Point mutations in a helical minibinder against an HPt domain-containing protein

The target was an HPt domain-containing protein from Planctomycetota, and the binder was a minibinder of 94 residues.

Target sequence: MGESANQPPYDSADMVLSSLLTQDAELWTTSEAFVRTLPARAEALLDALRSGSFERIRSVAHHLKAAGAHCGQRDLCEMAALVEQAAHDHAIDGLALCVHDLTALINRIYGDLRHGEA

Starting binder, the first reference: MKLLSFSEILKISKNSRAEKEEAIKELRDPDISEEKFAIRVAKIIALMMILGDYTDEDIDEVIKLIDERIKKFGKKSRKQLKALKKYLKSLKFN

Computed backbone of the complex, before any changes:
């Protein structure tokens, strides 16, 4: 089925959300605001990993996955999904690697935005 | 690379929380237009993404606010709100 135009002309929830957000006269830049929160989310992941809190890792990763999908950050969404699943499964050996990979991606995204501002 | 301090990050989160709380309050306003209601639901969803601390209970509360009003709105607004409800449900843990 691929990426053909038969992805249908349904009122997809994503399209409705985007259309409504653009109607607000306030220039709402959810992705810019989201990027500004990324260092705190990386610290929360690392803190949760150090404390051994699978539930906390799962929660932060879940929220990152949703926000990444919303903001068009596909790599972030996919990596957050891997961390969420590993935390859910208590897959401790893979979890630490996934968390460090996710925090490295977060730092790269944040750094690229700050570098581009210079 | 320039990084924001913790206090700067907390201030961004506090402002977004205040905006979300205000938008939720507007959904409870009996005089809100159906068009503005849909826009405010979309804004709440966006702020949930920014804040990153919503729960299934928070999502259910917004859905309930939609369900209380949706039958009184026109067909176009009902279709939009049904799509936004679907989006909200996709954000749930369970």
């Amino acid at each position: 089925m691929g990426e053909s135009a038969n992805q249908p002309p349904y009122d997809s929830a994503d399209m409705v959300l985007s259309s409504l957000l653009t109607q607000d006269a306030e220039l709402w830049t959810t992705s810019e605001a989201f990027v500004r929160t990324l260092p705190a989310r990386a610290e929360a992941l690392l803190d949760a990993l150090r404390s051994g809190s699978f539930e906390r890792i799962r929660s932060v990763a879940h929220h990152l996955k949703a926000a990444g999908a919303h903001c068009g950050q596909r790599d972030l969404c996919e990596m957050a999904a891997l961390v969420e699943q590993a935390a859910h499964d208590h897959a401790i050996d893979g979890l630490a690697l996934c968390v460090h990979d996710l925090t490295a991606l977060i730092n790269r995204i944040y750094g690229d935005l700050r570098h581009g501002e210079a | 690379m320039k990084l924001l301090s913790f206090s700067e990050i907390l201030k961004i989160s506090k402002n977004s929380r205040a905006e979300k709380e205000e938008a939720i309050k507007e959904l409870r306003d009996p005089d809100i237009s159906e068009e503005k209601f849909a826009i405010r639901v979309a804004k709440i969803i966006a702020l949930m993404m920014i804040l990153g601390d919503y729960t299934d209970e928070d999502i259910d509360e917004v859905i309930k606010l939609i369900d209380e009003r949706i039958k009184k709105f026109g067909k176009k607004s009902r279709k939009q709100l049904k799509a936004l409800k679907k989006y909200l449900k996709s954000l749930k843990f369970n």

No binding was measured for anything described here; the structures and the effects of the mutations are all computed predictions.

The first variant carried two mutations in the binder, Y54F and Y87Q. In the reference, Y54 lay in a loop, where its backbone hydrogen-bonded to target H63 and its ring packed against the same residue. Y87, on helix 4, packed against A13, D14 and L17 of the target. The predicted affinity of the Y54F/Y87Q variant, set against the reference, came out far behind, and the reference was kept. The model gave no reliable placement of the variant on the target, so there were no new contacts to compare. Glutamine is polar and lacks the aromatic ring that tyrosine had set against A13 and L17, which may have contributed, but the pair alone cannot say which mutation did the harm.

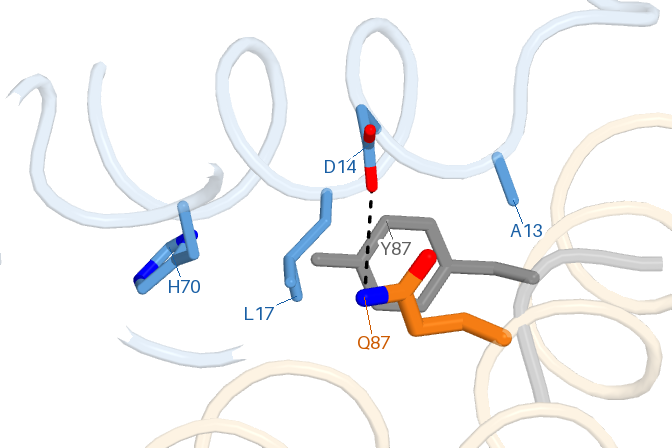
Close-up of Y87Q, with the old side chain in gray, the new one in orange and target residues A13, D14, L17 and H70 in blue. These views use one predicted model apiece and draw its polar contacts as dashes; the description keeps to bonds found in a majority of the models.

The next variant combined I50Y, on helix 2, with D53A, in the loop that follows. I50 of the binder packed against T30 and A33 of the target and hydrogen-bonded through its backbone to R41. D53 made only marginal contact with target H63. Binding to the target under I50Y/D53A was predicted to be severely impaired, so the reference again stood. Here too the modelled complex was too uncertain to read contacts from. Tyrosine is much larger than isoleucine and carries a polar hydroxyl, so it may have fitted poorly beside A33, although the loss of the D53 charge cannot be excluded as a cause.

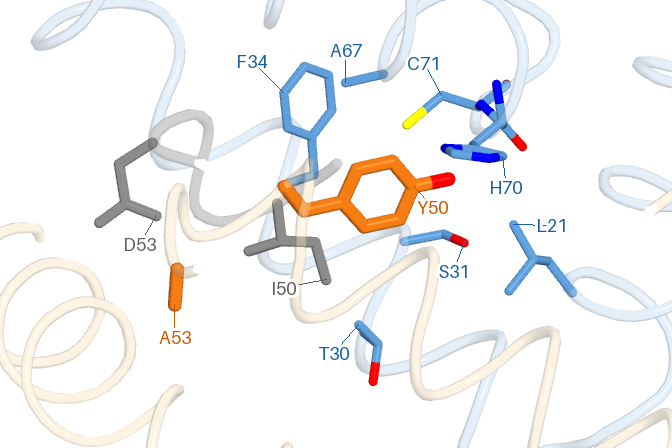
Close-up of I50Y and D53A, with target residues L21, T30, S31, F34, A67, H70 and C71.

Y54F was then tested by itself. The residue it replaced was the same loop tyrosine, held to target H63 by a backbone hydrogen bond and by packing. Relative to the reference, Y54F was predicted to make the binder a poorer binder of the target, and it was not carried forward. F54 kept both contacts with H63. Elsewhere, binder L91 gained packing against A66, while Y87 lost its contact with D14 and F93 its contact with S59. The mutation removes only a hydroxyl, so that group probably matters, but the listed contacts do not show how.

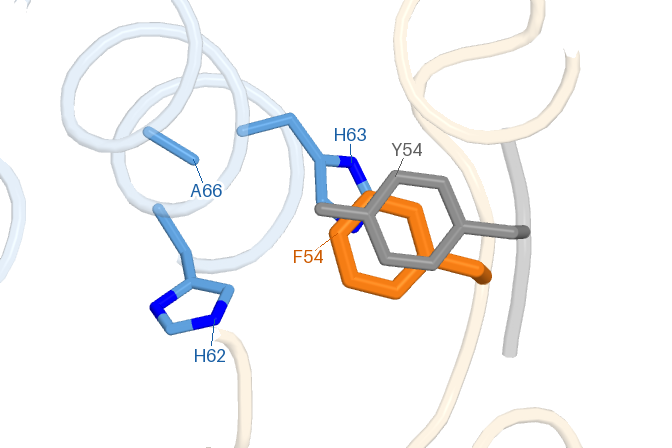
Close-up of Y54F, with target residues H62, H63 and A66.

I39V shortened a side chain on helix 2. In the reference, I39 packed against Q23 of the target. Per the model, I39V probably left recognition of the target intact; the prediction was about level with the reference, which stayed unchanged. V39 made only light contact with target L20 and Q23. Both side chains are branched and hydrophobic, which probably explains why so little changed.

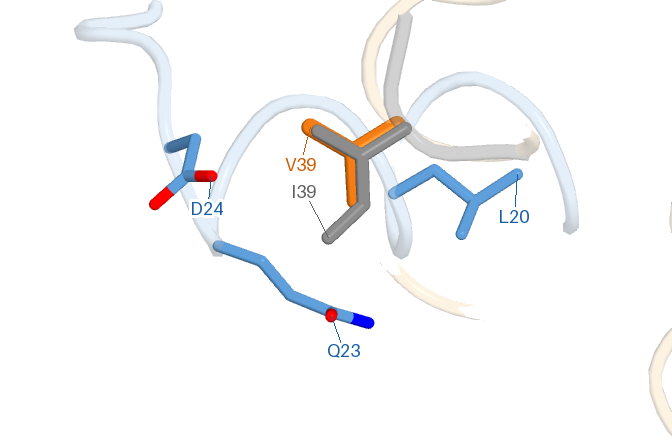
Close-up of I39V, with target residues L20, Q23 and D24.

A46H also fell on helix 2, where the small side chain of A46 packed against L21 of the target. The predicted affinity of the A46H variant, set against the reference, came out ahead, and A46H was carried forward in the new reference. H46 kept the packing against L21, added packing against L27 and formed a hydrogen bond with target H70. The contact between binder Y87 and target D14 was lost. Histidine is larger than alanine and can hydrogen-bond, so it probably gained on both counts.

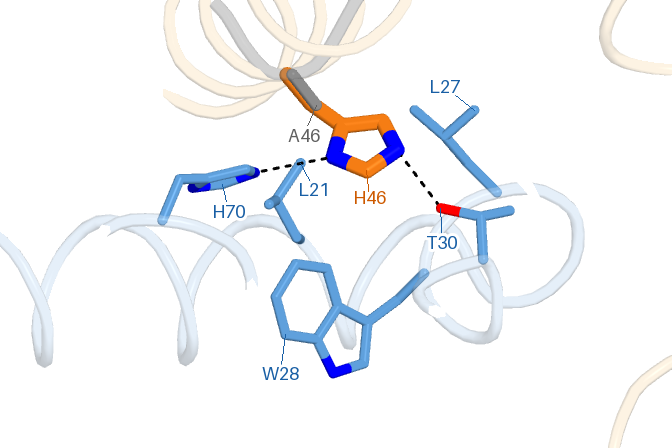
Close-up of A46H, with target residues L21, L27, W28, T30 and H70.

The following variant joined L4I, on helix 1, to S90R, on helix 4. Neither L4 nor S90 had a lasting contact with the target in the reference of that stage. Binding to the target under L4I/S90R was predicted to be improved, and both mutations were carried forward. I4 still had no stable contact, whereas R90 formed a salt bridge with D14 of the target. The new pairing of opposite charges is the likelier source of the gain, though L4I was never tested separately.

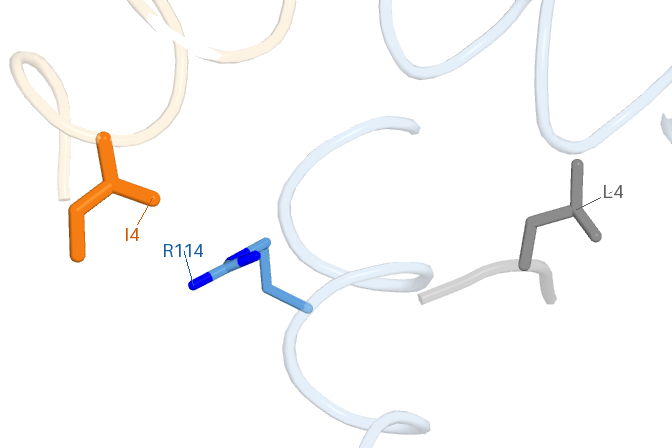
Close-up of L4I, with the old binder laid onto the new pose and target residue R114 drawn.

Y54F returned in the new background, this time with L91M on helix 4. Y54 still contacted target H63 through its backbone and its ring, and the backbone of L91 hydrogen-bonded to H62. Relative to the reference, Y54F/L91M was predicted to make the binder a poorer binder of the target, and neither mutation was kept. All of these contacts survived in the variant, so they do not account for the loss. The result agrees with that of Y54F alone, and nothing isolates the effect of L91M.

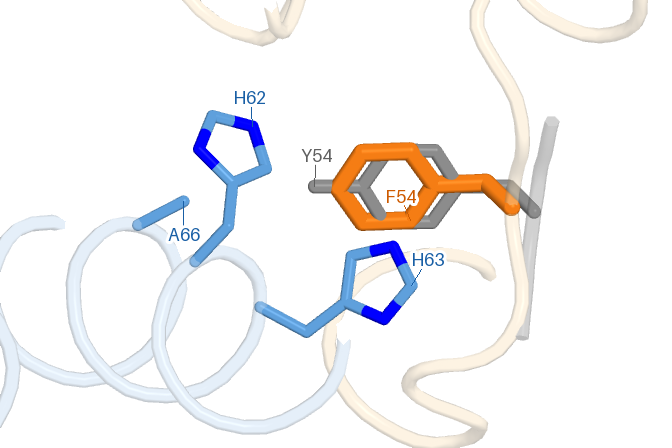
Close-up of Y54F, with target residues H62, H63 and A66.

I9Q and F93V were introduced together. I9, on helix 1, packed against P39 and A40 of the target, and F93, in the C-terminal loop, packed against R58, S59 and H62. Per the model, I9Q/F93V probably enhanced recognition of the target, and the pair was carried forward. Q9 only grazed target R36. V93 kept its packing against S59 and H62 and gained a backbone hydrogen bond to R58. The backbones of R90 and K92 gained hydrogen bonds to H62, and N94 gained one to R58, while the backbones of G52 and Y54 lost theirs to H63. The smaller valine may have let the tail sit closer to the target, but this is only an inference, and the pair does not separate the two effects.

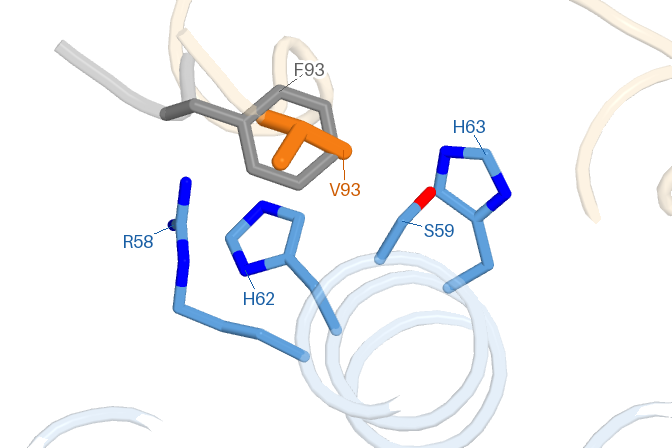
Close-up of F93V, with target residues R58, S59, H62 and H63.

S13T, on helix 1, was paired with A42Q, on helix 2. S13 had no lasting target contact, while A42 packed against L20 and L21 of the target. The predicted affinity of the S13T/A42Q variant, set against the reference, came out far behind, and the reference was retained. T13 remained without stable contact, and Q42 packed against L20 alone. Three other binder contacts disappeared, those of A38 with L20, K43 with L27 and M49 with A67, while L3 gained one with E117. A long polar side chain suits a surface of two leucines poorly, so A42Q is the more probable cause.

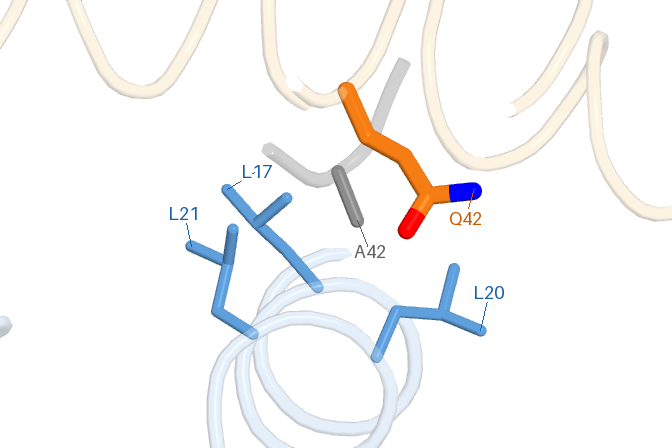
Close-up of A42Q, with target residues L17, L20 and L21.

S16I and K79D changed two residues, on helices 1 and 4 respectively, that had no lasting contact with the target. Binding to the target under S16I/K79D was predicted to be improved, and both mutations entered the reference. I16 touched target A33 lightly, and D79 made no stable contact. The hydrophobic isoleucine may have helped near A33, but so slight a contact hardly explains the gain, and the share of K79D is unknown.

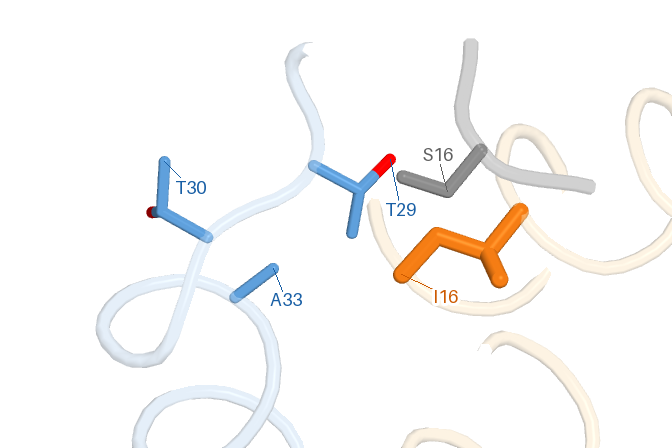
Close-up of S16I, with target residues T29, T30 and A33.

Q9I and I12L both lay on helix 1. In the reference, Q9 made slight contact with R36 and T37 of the target, and I12 with A33 and R36. Relative to the reference, Q9I/I12L was predicted to make the binder an equivalent binder of the target, and the reference did not change. I9 touched R36 and Y110 lightly, while L12 packed more firmly against A33 and R36. Leucine and isoleucine are alike in size and hydrophobicity, so a small effect at position 12 is unsurprising.

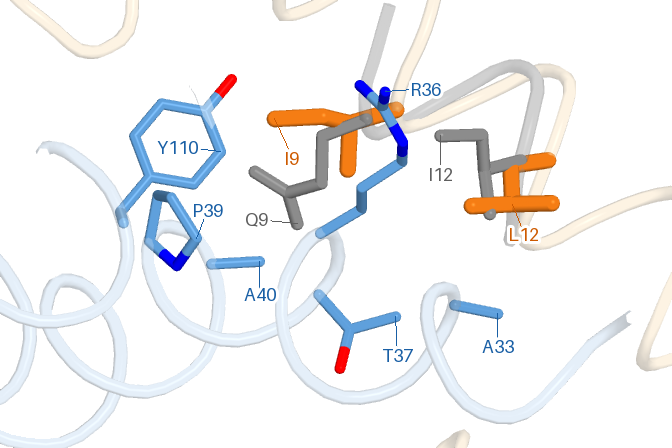
Close-up of Q9I and I12L, with target residues A33, R36, T37, P39, A40 and Y110.

G52Q, in the loop after helix 2, was combined with K86M, on helix 4. G52 lightly touched R41 and H63 of the target, and K86 packed against A13. Per the model, G52Q/K86M probably impaired recognition of the target, and by a wide margin, so the reference was kept. No dependable arrangement of the complex emerged, leaving the contacts unknown. Glutamine puts a side chain where glycine had none, which may have disturbed the loop, but K86M also removed a charge, and the two were not separated.

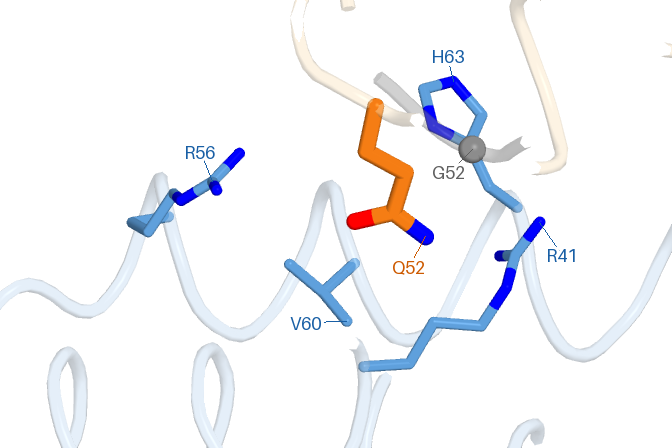
Close-up of G52Q, with target residues R41, R56, V60 and H63.

L84F, on helix 4, came with K92L, in the C-terminal loop. L84 packed against V16, L17 and L20 of the target, and K92 hydrogen-bonded to H62 through its backbone. The predicted affinity of the L84F/K92L variant, set against the reference, came out far behind, and neither mutation was carried forward. F84 and L92 kept those contacts, but on helix 2 the binder lost the packing of A38 against L20, I39 against Q23 and A42 against L21. The bulkier phenylalanine may have pushed helix 2 away from the target, although K92L could also have contributed.

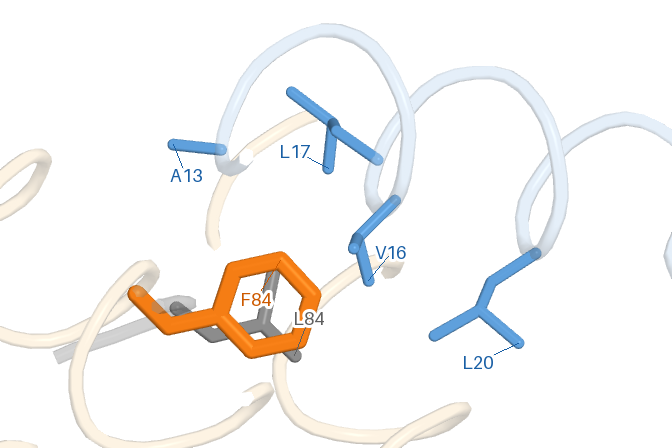
Close-up of L84F, with target residues A13, V16, L17 and L20.

Q9I was tried again, now with E19K, also on helix 1. Q9 touched target R36 and T37 lightly, and E19 lay close to E26, another acidic residue. Binding to the target under Q9I/E19K was predicted to be preserved, at about the level of the reference, which remained in place. I9 still grazed R36, while K19 formed a salt bridge with E26, as did binder K43. Opposite charges now met at E26, yet the prediction showed no net benefit, and the contacts do not reveal why.

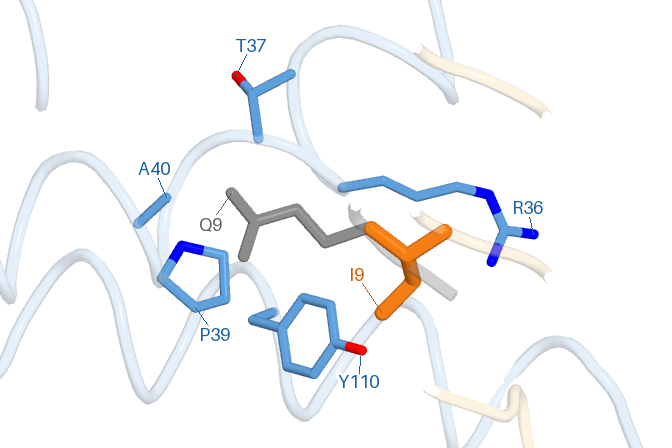
Close-up of Q9I, with target residues R36, T37, P39, A40 and Y110.

L10Y and S13K altered two more positions on helix 1, neither of which had a lasting target contact. Relative to the reference, L10Y/S13K was predicted to make the binder a better binder of the target, and the pair was carried forward. Y10 still had no stable contact, and K13 only brushed A40. The clearer changes lay further along the helix, where I16 now packed against T29 of the target and E19 both packed against W28 and hydrogen-bonded to its backbone. These new contacts probably account for part of the gain, but how the two mutations brought them about is not evident.

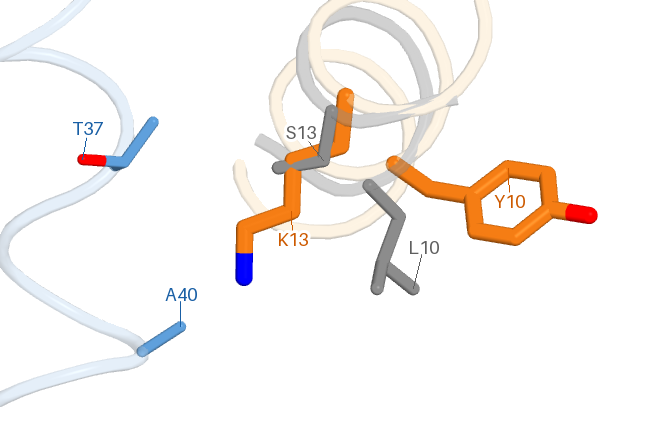
Close-up of S13K and L10Y, with target residues T37 and A40.

E19W was paired with R90Y, on helix 4. E19 now packed against W28 of the target, and its side chain hydrogen-bonded to the backbone of W28 and T29 and also to T29 itself. R90 held its salt bridge with D14 and a backbone hydrogen bond to H62. Per the model, E19W/R90Y probably impaired recognition of the target, and the reference was left as it was. W19 had no stable contact. Y90 kept the backbone hydrogen bond and packed against A66, but without the positive charge it could not form the salt bridge with D14. Binder residues I16 and H46 also lost contacts with T29, and R40 lost its salt bridge with E26, while K43 gained one with D24. The loss of polar and charged contacts at both positions probably explains the result, without showing which mattered more.

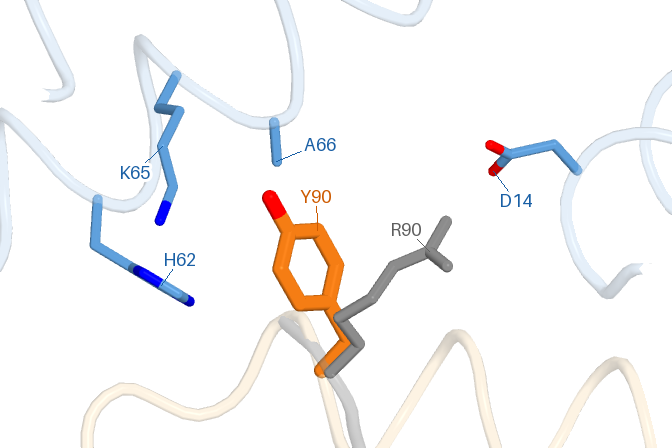
Close-up of R90Y, with target residues D14, H62, K65 and A66.

The best design overall was therefore the L10Y/S13K variant, which also carried L4I, I9Q, S16I, A46H, K79D, S90R and F93V. It was predicted to bind far better than the starting design.

Final binder: MKLISFSEQYKIKKNIRAEKEEAIKELRDPDISEEKFAIRVAKIIHLMMILGDYTDEDIDEVIKLIDERIKKFGKKSRDQLKALKKYLKRLKVN

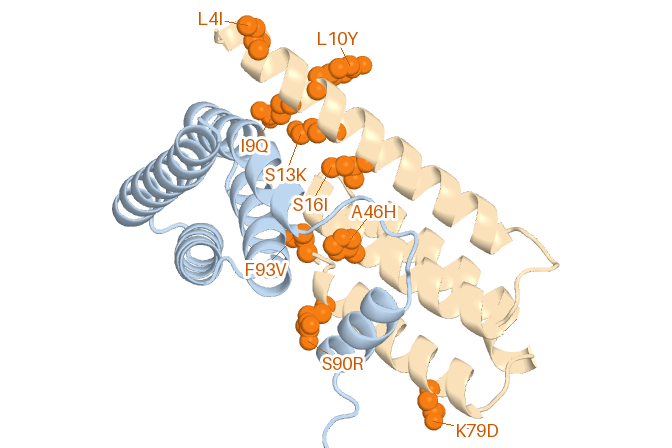
The whole final complex, with the target in pale blue, the binder in pale orange and the side chains that differ from the start as orange spheres.

Taken together, the predictions favor a binder whose helices 2 and 4 cover the hydrophobic patch formed by V16, L17, L20 and L21 of the target. Binder positions 38, 42, 45 and 84 carry this contact and appear to need compact, nonpolar side chains: the variants with glutamine at 42 or phenylalanine at 84 both fell far behind, though each held a second mutation. Position 39 tolerated valine in place of isoleucine. At position 46, histidine is the best-supported choice, since A46H was tested alone and its side chain both packs and hydrogen-bonds.

Around this patch, charge and polarity should match the target. Arginine at 90 suits D14, and basic residues at 40 and 43 suit the acidic D24 and E26. Glutamate at 19 suits the backbone of W28 and T29 once helix 1 is well placed; lysine there was neutral in an earlier background, and tryptophan appeared in a variant that lost ground. Position 9 seems permissive, as glutamine and isoleucine gave similar predictions in two later pairs. In the C-terminal loop, valine at 93 is favored, with the backbone of that segment hydrogen-bonding to H62 and R58.

Tyrosine at 54 should be kept, because phenylalanine was predicted to be worse alone and in both pairs. Large changes at 50, 52 and 87 are best avoided, with the reservation that each was tested only alongside another mutation. The benefits that came with L4I, L10Y, S13K, S16I and K79D likewise belong to pairs, and should not be credited to any one of them.